Q: A phenylalanine sits on a loop of Arabidopsis thaliana Protein LURP-one-related 7, near a leucine patch and several lysines. That protein is the target, and the binder is a nanobody.

Target: MADSETPYHPDPEDLRRIPVDLFASKKLPGLSSGDLGFADSSEHLVFILRKSSSSLKSLLDSSGVPLFSISRLHNGVWELHKGDVEKRKDLVLTVKRTSKRFSKTESEVSFAGESSENLVIKGVPFQKSCTIYSQDSIVAQTSLMYKLRQIYVGRSKFRLTIFPGSIDHSLVVAMVAIFLQG

Starting nanobody: ELQLVESGGGLVQAGGSLTVSCAASGFTFDDYAMGWSRQAPGKERELVAGITSGGSTYYADTVKGRFTISRDNAKNTLYLQMNSLKPEDTAMYYCAADQYYDSSGYEYFDYWGQGTQVTVSG

Modelled complex:
Amino acid sequence: MADSETPYHPDPEDLRRIPVDLFASKKLPGLSSGDLGFADSSEHLVFILRKSSSSLKSLLDSSGVPLFSISRLHNGVWELHKGDVEKRKDLVLTVKRTSKRFSKTESEVSFAGESSENLVIKGVPFQKSCTIYSQDSIVAQTSLMYKLRQIYVGRSKFRLTIFPGSIDHSLVVAMVAIFLQG
Amino acid sequence: ELQLVESGGGLVQAGGSLTVSCAASGFTFDDYAMGWSRQAPGKERELVAGITSGGSTYYADTVKGRFTISRDNAKNTLYLQMNSLKPEDTAMYYCAADQYYDSSGYEYFDYWGQGTQVTVSG
């Protein structure tokens, strides 16, 4: 009952076969210094990424309620757990780098349990380039907000487009955050 | 408080090799994406190579295959190994750092060093 009370993704019935854009920025209304916000096109915060330590971060909803904790193991594997960094609950997924060639990186997402097929993330983390695949289908993709300073100062560092599908948007954001860090 | 100090520049013959380094202090080095940019006289600054806090690298096409960026988190030091140097690589090389979200190739790092000169003759 309570474990599914707060969906961390948009209502599935509202997925109208069109992509959803989120804009990542360090400067958004209501965002604390040091946080990265993911906002909709109207600049309303949807998710907040907050650093707790060099190896531990929280993904929060717009009200600041912890959704996931993100931790990096010393072997380079990343883990996503439900709950706050201090009250971590079940493991949700892991992300492991599987290939690195010059600037291009590939990582594999493995969900806890046996329910889902693994996802593949490809891109150039340093350039904020990230595409998440479910087999041959694109789940989500970042695009760099190339901009003249006057047009985009203080708005966002990149755009994340999430295509219609069954994967929770909060999980997509967590996967992107992990991949772009390393 | 945060300081980036480059060293290791100098004069080298075309085809030669050189390593430049950047000593970092005043911050938690592991948390930062780091990069090397260069600027030749009369030209715009160019991002040469970058490395995320997690170790993923980026290289400009002009140096891919010849340059290697690396970081030693235990020594708070960033390196750029430059092989097969060409006269076109002559420039002032700058170390740069950006916290949290790995800089893009948009040239906007939060912090910069003073630079070290690399001159390739021949």

How should I read the comparisons?

A: Every structure and outcome here is a computed prediction, not a laboratory measurement. Numbering is sequential along each chain, without an antibody scheme. Substituted residues are the binder's, and their contacts are the target's. Each variant is compared with the working design, the best so far.

Q: In p.Ala33Val + p.Tyr106Trp, CDR1's Ala33 grazes target Phe126, while CDR3's Tyr106 has no steady partner. Say whether the pair raises binding.

A: It doesn't; it lowers predicted binding. No reliable pose emerges, so contacts cannot explain why.

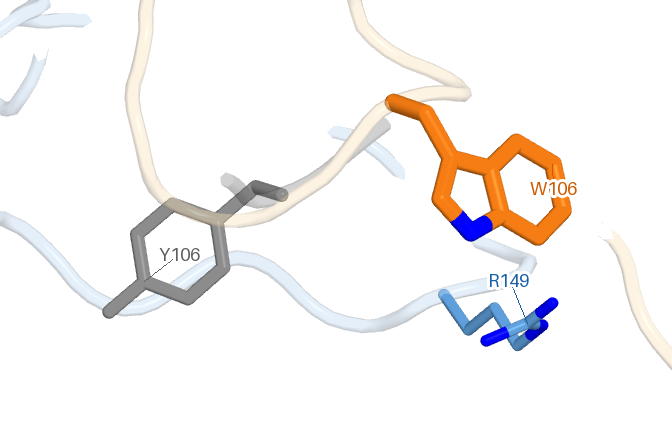
Here is p.Tyr106Trp, with the old side chain gray, the new one orange and target Arg149 blue. Throughout, dashed lines are the polar contacts of just the one model drawn; the text goes by what most predictions agree on, which may be fewer bonds.

Q: Ser103 in CDR3 brushes target Phe126 and Lys128. Is p.Ser103Trp + p.Tyr106Ser a stronger or weaker binder?

A: A weaker one, as modelled, with no trustworthy placement. Tryptophan may crowd position 103, but its effect isn't isolated.

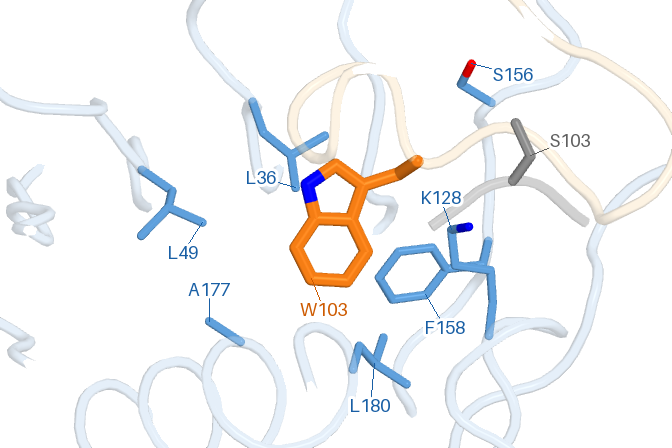
The p.Ser103Trp site appears with target Leu36, Leu49, Lys128 and Phe158.

Q: In the framework, Thr62 lacks steady contacts and Lys64 skims target Phe102. Does p.Thr62Ser + p.Lys64Glu + p.Tyr106Trp improve affinity?

A: No, predicted affinity drops. The pose is uncertain, and so is the cause.

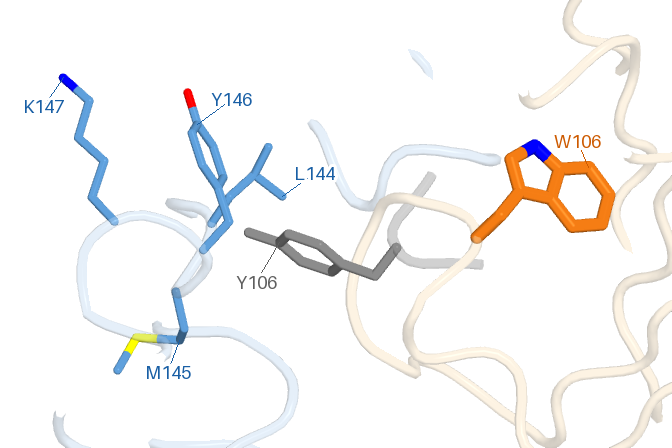
Target Leu144, Met145, Tyr146 and Lys147 accompany p.Tyr106Trp.

Q: CDR3's Tyr101 rests against target Leu36, Leu49 and Lys128. Any binding benefit from p.Tyr101Leu + p.Tyr106Trp?

A: None. It's a predicted liability, without a dependable pose. Losing the ring may matter, though every variant so far also replaces Tyr106. The starting sequence remains the working design.

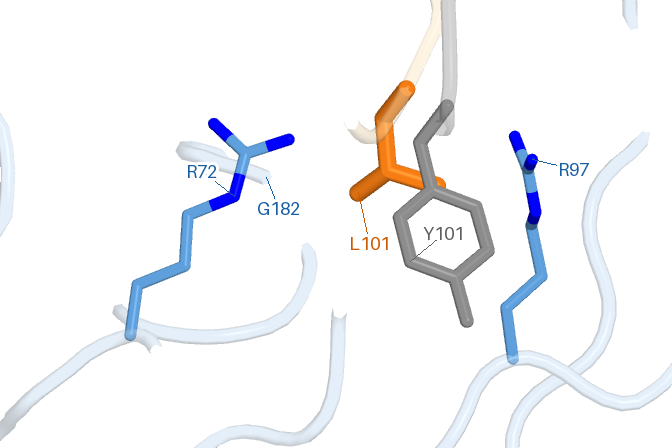
This view shows p.Tyr101Leu with target Arg72, Arg97 and Gly182.

Q: Next is p.Phe27Arg + p.Tyr100Trp + p.Tyr101Phe. CDR1's Phe27 has no steady contact. Tyr100, beside Tyr101, lies against target Leu36, Leu49, Lys51 and Lys57 and hydrogen-bonds to Lys51's backbone. Say whether these raise binding.

A: They do, by a large predicted margin, and this becomes the working design. Trp100 spreads across target Lys26, Asp35, Leu36 and Leu49 through Lys51, bonding to Gly34's backbone. Phe101 keeps both leucines and reaches Phe158, Ala177, Leu180 and Gln181. Arg27 finds no partner. Shedding the hydroxyl plausibly lets ring 101 settle into nonpolar surroundings, but no substitution earns the credit alone.

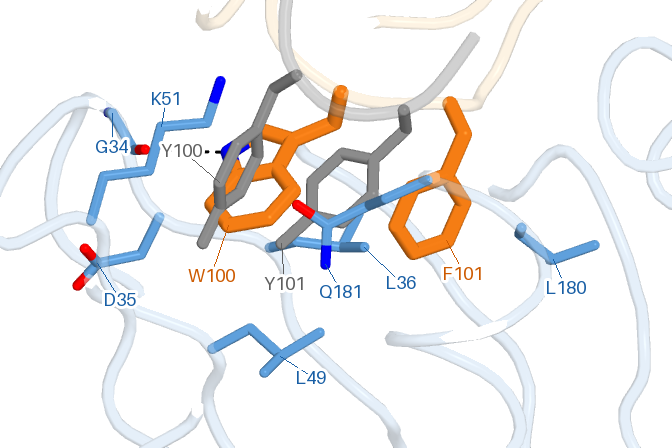
Both p.Tyr100Trp and p.Tyr101Phe appear with target Gly34, Leu36, Leu49 and Leu180.

Q: Ala33 and CDR2's Ile51 graze target Phe126, Ser53 and Gly54 bond to Gln181's backbone, and CDR3's Asp98 pairs with Lys26. Is p.Ala33Val + p.Ile51Trp + p.Ser53Gln + p.Gly54Leu + p.Asp98Tyr stronger or weaker?

A: Far weaker in prediction, with no credible pose. Added bulk may disrupt CDR2's close backbone approach, and tyrosine cannot keep the salt bridge.

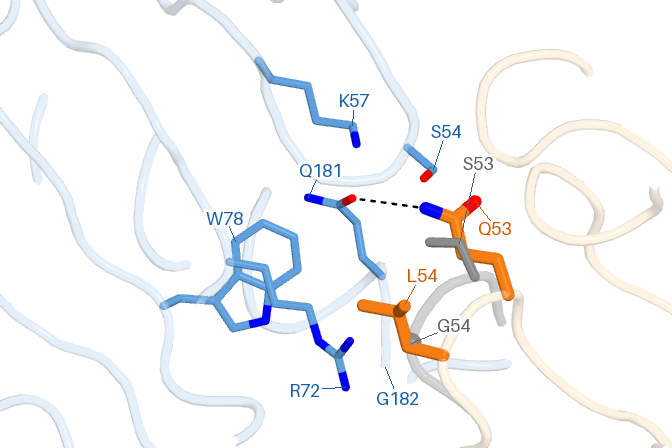
Target Lys57, Arg72, Trp78 and Gln181 are drawn with p.Ser53Gln + p.Gly54Leu.

Q: Consider p.Arg27Phe + p.Trp100Tyr + p.Asp102Gly + p.Ser103Glu + p.Tyr106Trp. Arg27 and Tyr106 lack partners, Trp100 covers the leucine patch, Asp102 pairs with target Lys26, and Ser103's backbone bonds to Lys128. Does affinity improve?

A: Yes, computed affinity improves, and all five carry forward. Gly102 now makes the backbone bond to Lys128, while Glu103 takes over the Lys26 salt bridge and touches Ser156. Tyr100 still covers the leucines; Phe27 and Trp106 have no steady contacts. Glycine's flexibility may help the loop fit, though that isn't isolated.

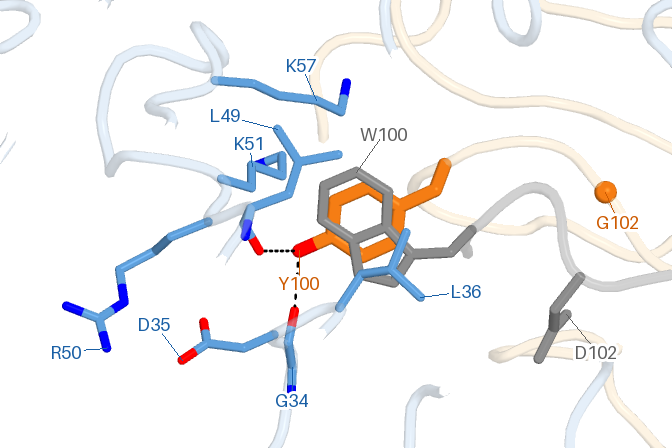
The close-up covers p.Trp100Tyr + p.Asp102Gly with target Gly34, Leu36, Leu49 and Lys57.

Q: Glu103 now holds that bridge, while Gly35 in CDR1 and Lys64 touch nothing steadily. Any benefit from p.Gly35Ala + p.Lys64Arg + p.Glu103Ser?

A: No predicted benefit, no harm, so the working design stays. Ala35 grazes target Phe126, Arg64 stays free, and Ser103's backbone bonds to Phe126 and Gln127. New salt bridges from binder Asp31 to target Lys51 and Lys57 may offset the lost one.

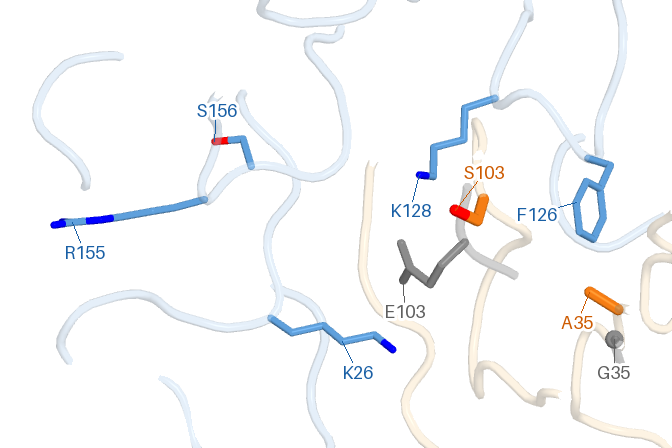
Here p.Gly35Ala + p.Glu103Ser is shown with target Lys26, Phe126 and Lys128.

Q: CDR2's Gly50 just reaches target Phe126, and Phe101 nestles between the leucine patch and the target's helix. Say whether p.Gly50Leu + p.Phe101Arg raises binding.

A: It doesn't; predicted binding falls sharply, leaving no reliable pose. Burying a charge among leucines is probably costly, and Leu50 may also crowd Phe126.

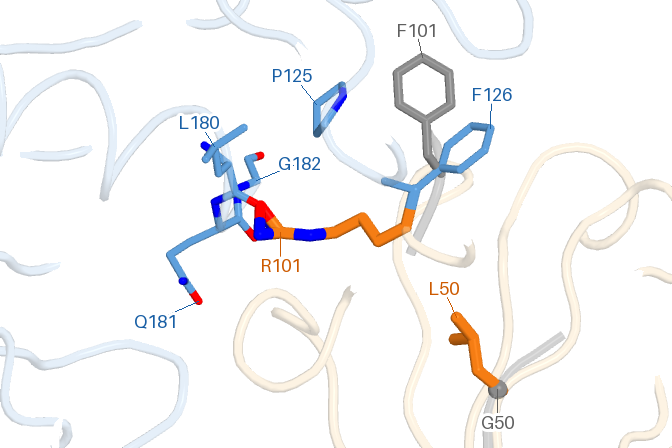
Target Pro125, Phe126, Leu180 and Gln181 appear with p.Gly50Leu + p.Phe101Arg.

Q: Tyr100 bonds to the backbones of target Gly34 and Leu49, while Phe27 and Trp106 remain unengaged. Is p.Phe27Arg + p.Tyr100Trp + p.Trp106Tyr stronger or weaker?

A: Neither; it is predicted to bind equivalently and isn't kept. Trp100 loses the Leu49 bond but adds Lys26, Arg50 and Lys51. Tyr106 meets target Tyr146 and Arg149, and Arg27 stays free. Either ring seems to suit position 100.

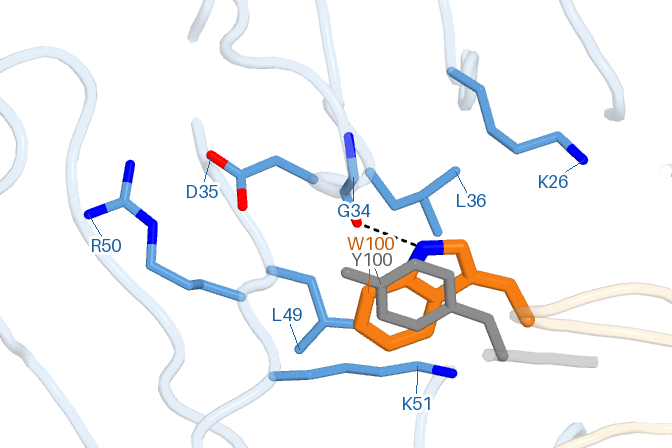
This is p.Tyr100Trp with target Lys26, Gly34, Leu36 and Leu49.

Q: Ser53 bonds to target Arg72 and Gln181, Tyr100 and Glu103 sit as before, and Ser104 lacks a partner. Does p.Ser53Glu + p.Tyr100Trp + p.Glu103Ser + p.Ser104Tyr improve affinity?

A: Yes, modelled affinity improves slightly, giving a new working design. Glu53 forms salt bridges with target Lys57 and Arg72, Trp100 regains its broad footprint, and Tyr104 meets Gln127 and Leu144. Ser103 gives up the Lys26 bridge, which may offset part of the gain.

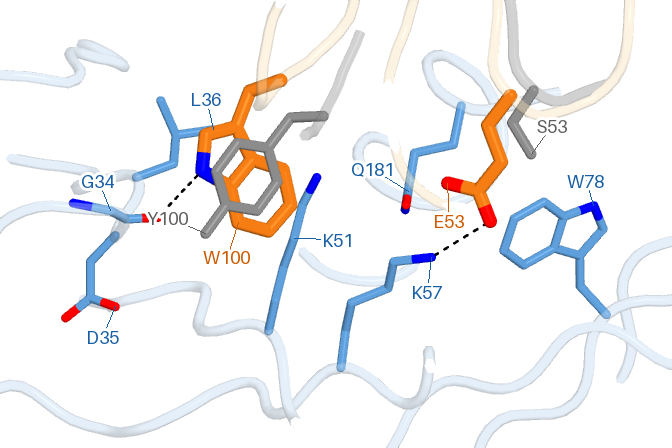
The view shows p.Ser53Glu + p.Tyr100Trp with target Leu36, Lys57, Trp78 and Gln181.

Q: Beside Glu53 and its bridges, Thr52 touches target Phe126 and bonds to Gln181's backbone. CDR3's Tyr108 skims Lys26 and Val153 through Arg155. Any benefit from p.Thr52Phe + p.Glu53Ala + p.Tyr108Phe?

A: None. It's a large predicted liability, and the pose shifts. Phe52 lies against target Pro125 and Phe126, and Phe108 against Tyr146 and Val153. However, Ala53 makes no salt bridges, and binder positions 52 to 54 lose their bonds to Gln181. Nonpolar packing apparently cannot replace that polar network.

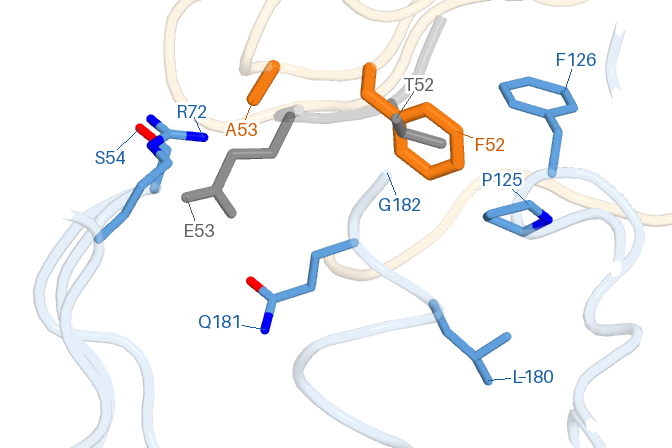
Target Arg72, Pro125, Phe126 and Gln181 accompany p.Thr52Phe + p.Glu53Ala.

Q: Tyr104 touches target Gln127 and Leu144, whereas Phe27, Gly35 and CDR3's Glu107 have no steady partners. Say whether p.Phe27Arg + p.Gly35Ala + p.Tyr104Glu + p.Glu107Thr raises binding.

A: It does, slightly, in prediction, and all four are kept. Glu104 lies against target Lys157, Thr107 bonds to Arg149, Ala35 brushes Phe126, and Arg27 remains free. Moving the negative charge to 104 may suit this basic surface.

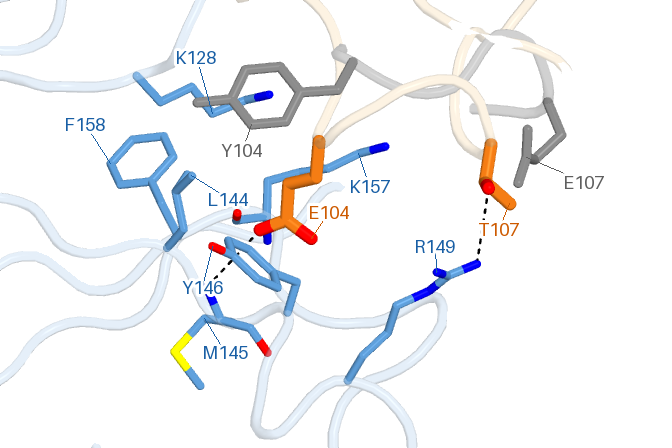
Here p.Tyr104Glu + p.Glu107Thr appears with target Leu144, Arg149 and Lys157.

Q: With Thr107 bonded to target Arg149, is p.Thr107Gln alone stronger or weaker?

A: Stronger, as computed, and it becomes the working design. Gln107 has no steady contact, so its own interactions don't explain this. Elsewhere, binder Gly55, Gln99 and Ser103 gain contacts with target Lys100, Lys51 and Leu36 respectively, while Thr52 loses its Gln181 bond. The effect may be indirect, through loop shape.

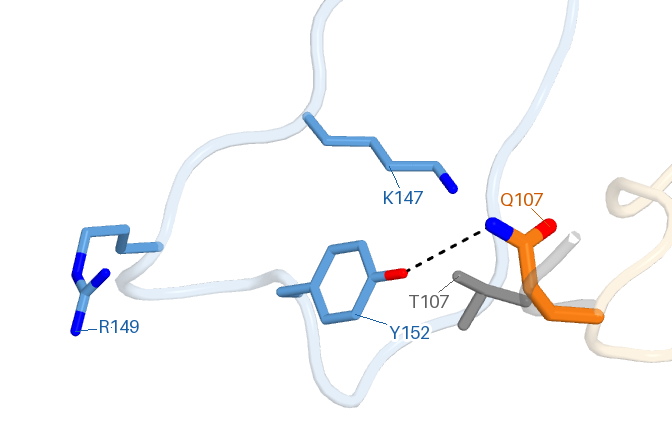
The p.Thr107Gln site is drawn with target Lys147, Arg149 and Tyr152.

Q: Glu104 now rests against target Lys26 and Arg155 and bonds to the backbones of Lys26 and Ser156. Does p.Glu104Tyr improve affinity?

A: No, expected affinity drops. Tyr104 finds no steady partner. This lone substitution suggests that glutamate suits those basic neighbours in the present loop, although tyrosine belongs to an earlier, slightly improved variant.

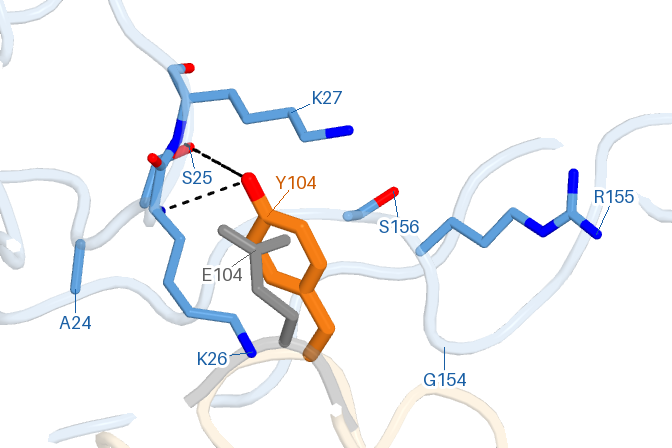
Target Lys26, Arg155 and Ser156 are shown with p.Glu104Tyr.

Q: Ser103 touches target Leu36, and Glu104 holds those same contacts. Any benefit from p.Ser103Asp + p.Glu104Ser?

A: None. It's a predicted liability. Asp103 pairs with target Lys128, and Ser104 moves to Phe126 and Gln127. The new bridge seemingly fails to repay the loss of Glu104's contacts.

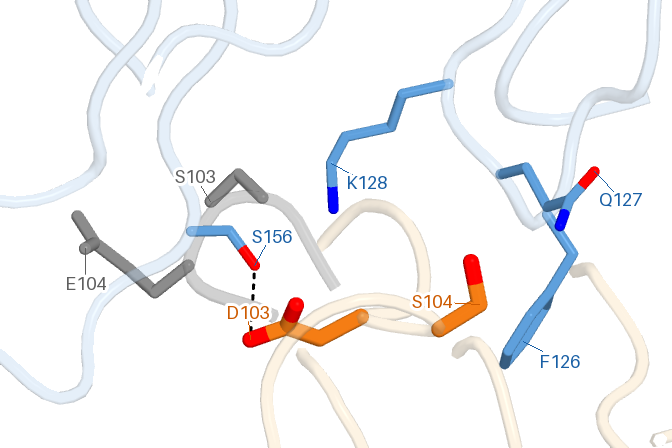
This close-up shows p.Ser103Asp + p.Glu104Ser with target Phe126, Gln127, Lys128 and Ser156.

Q: Which design is best overall?

A: The one that introduces p.Thr107Gln, predicted to bind far better than the start, with a confidently modelled interface. Relative to the start, it carries p.Phe27Arg + p.Gly35Ala + p.Ser53Glu + p.Tyr100Trp + p.Tyr101Phe + p.Asp102Gly + p.Ser104Glu + p.Tyr106Trp + p.Glu107Gln.

Its sequence: ELQLVESGGGLVQAGGSLTVSCAASGRTFDDYAMAWSRQAPGKERELVAGITEGGSTYYADTVKGRFTISRDNAKNTLYLQMNSLKPEDTAMYYCAADQWFGSEGWQYFDYWGQGTQVTVSG

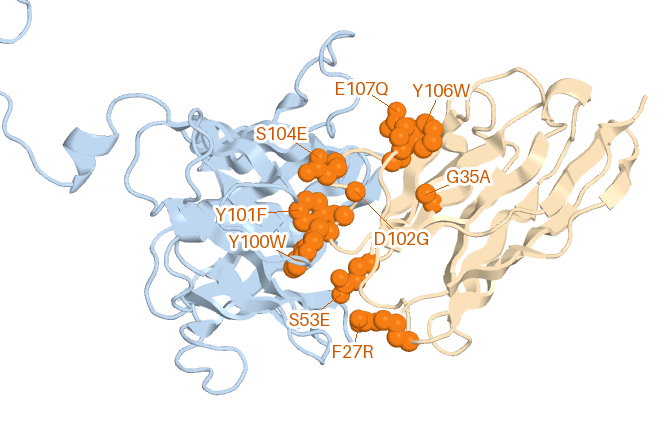
The final complex has the target pale blue, the binder pale orange and side chains that differ from the start as orange spheres.

Q: What does this target want from a binder?

A: The predictions favor an aromatic pair in CDR3: tryptophan or tyrosine at 100 over target Leu36 and Leu49, and phenylalanine at 101 reaching Leu180, followed by glycine at 102. Binder Leu47, Thr52, Tyr58 and Phe109 gather around the target's loop phenylalanine, Phe126.

Around that core they favor acids facing basic residues: binder Asp31 with target Lys51, Glu53 with Lys57 and Arg72, and Asp98, Glu104 and Asp110 near Lys26. Only glutamate over tyrosine at 104 and glutamine over threonine at 107 rest on single substitutions.

The combined substitutions suggest keeping binder positions 50 to 54 free of large hydrophobic replacements, preserving their backbone bonds to target Gln181, and avoiding charge or loss of the ring at 101.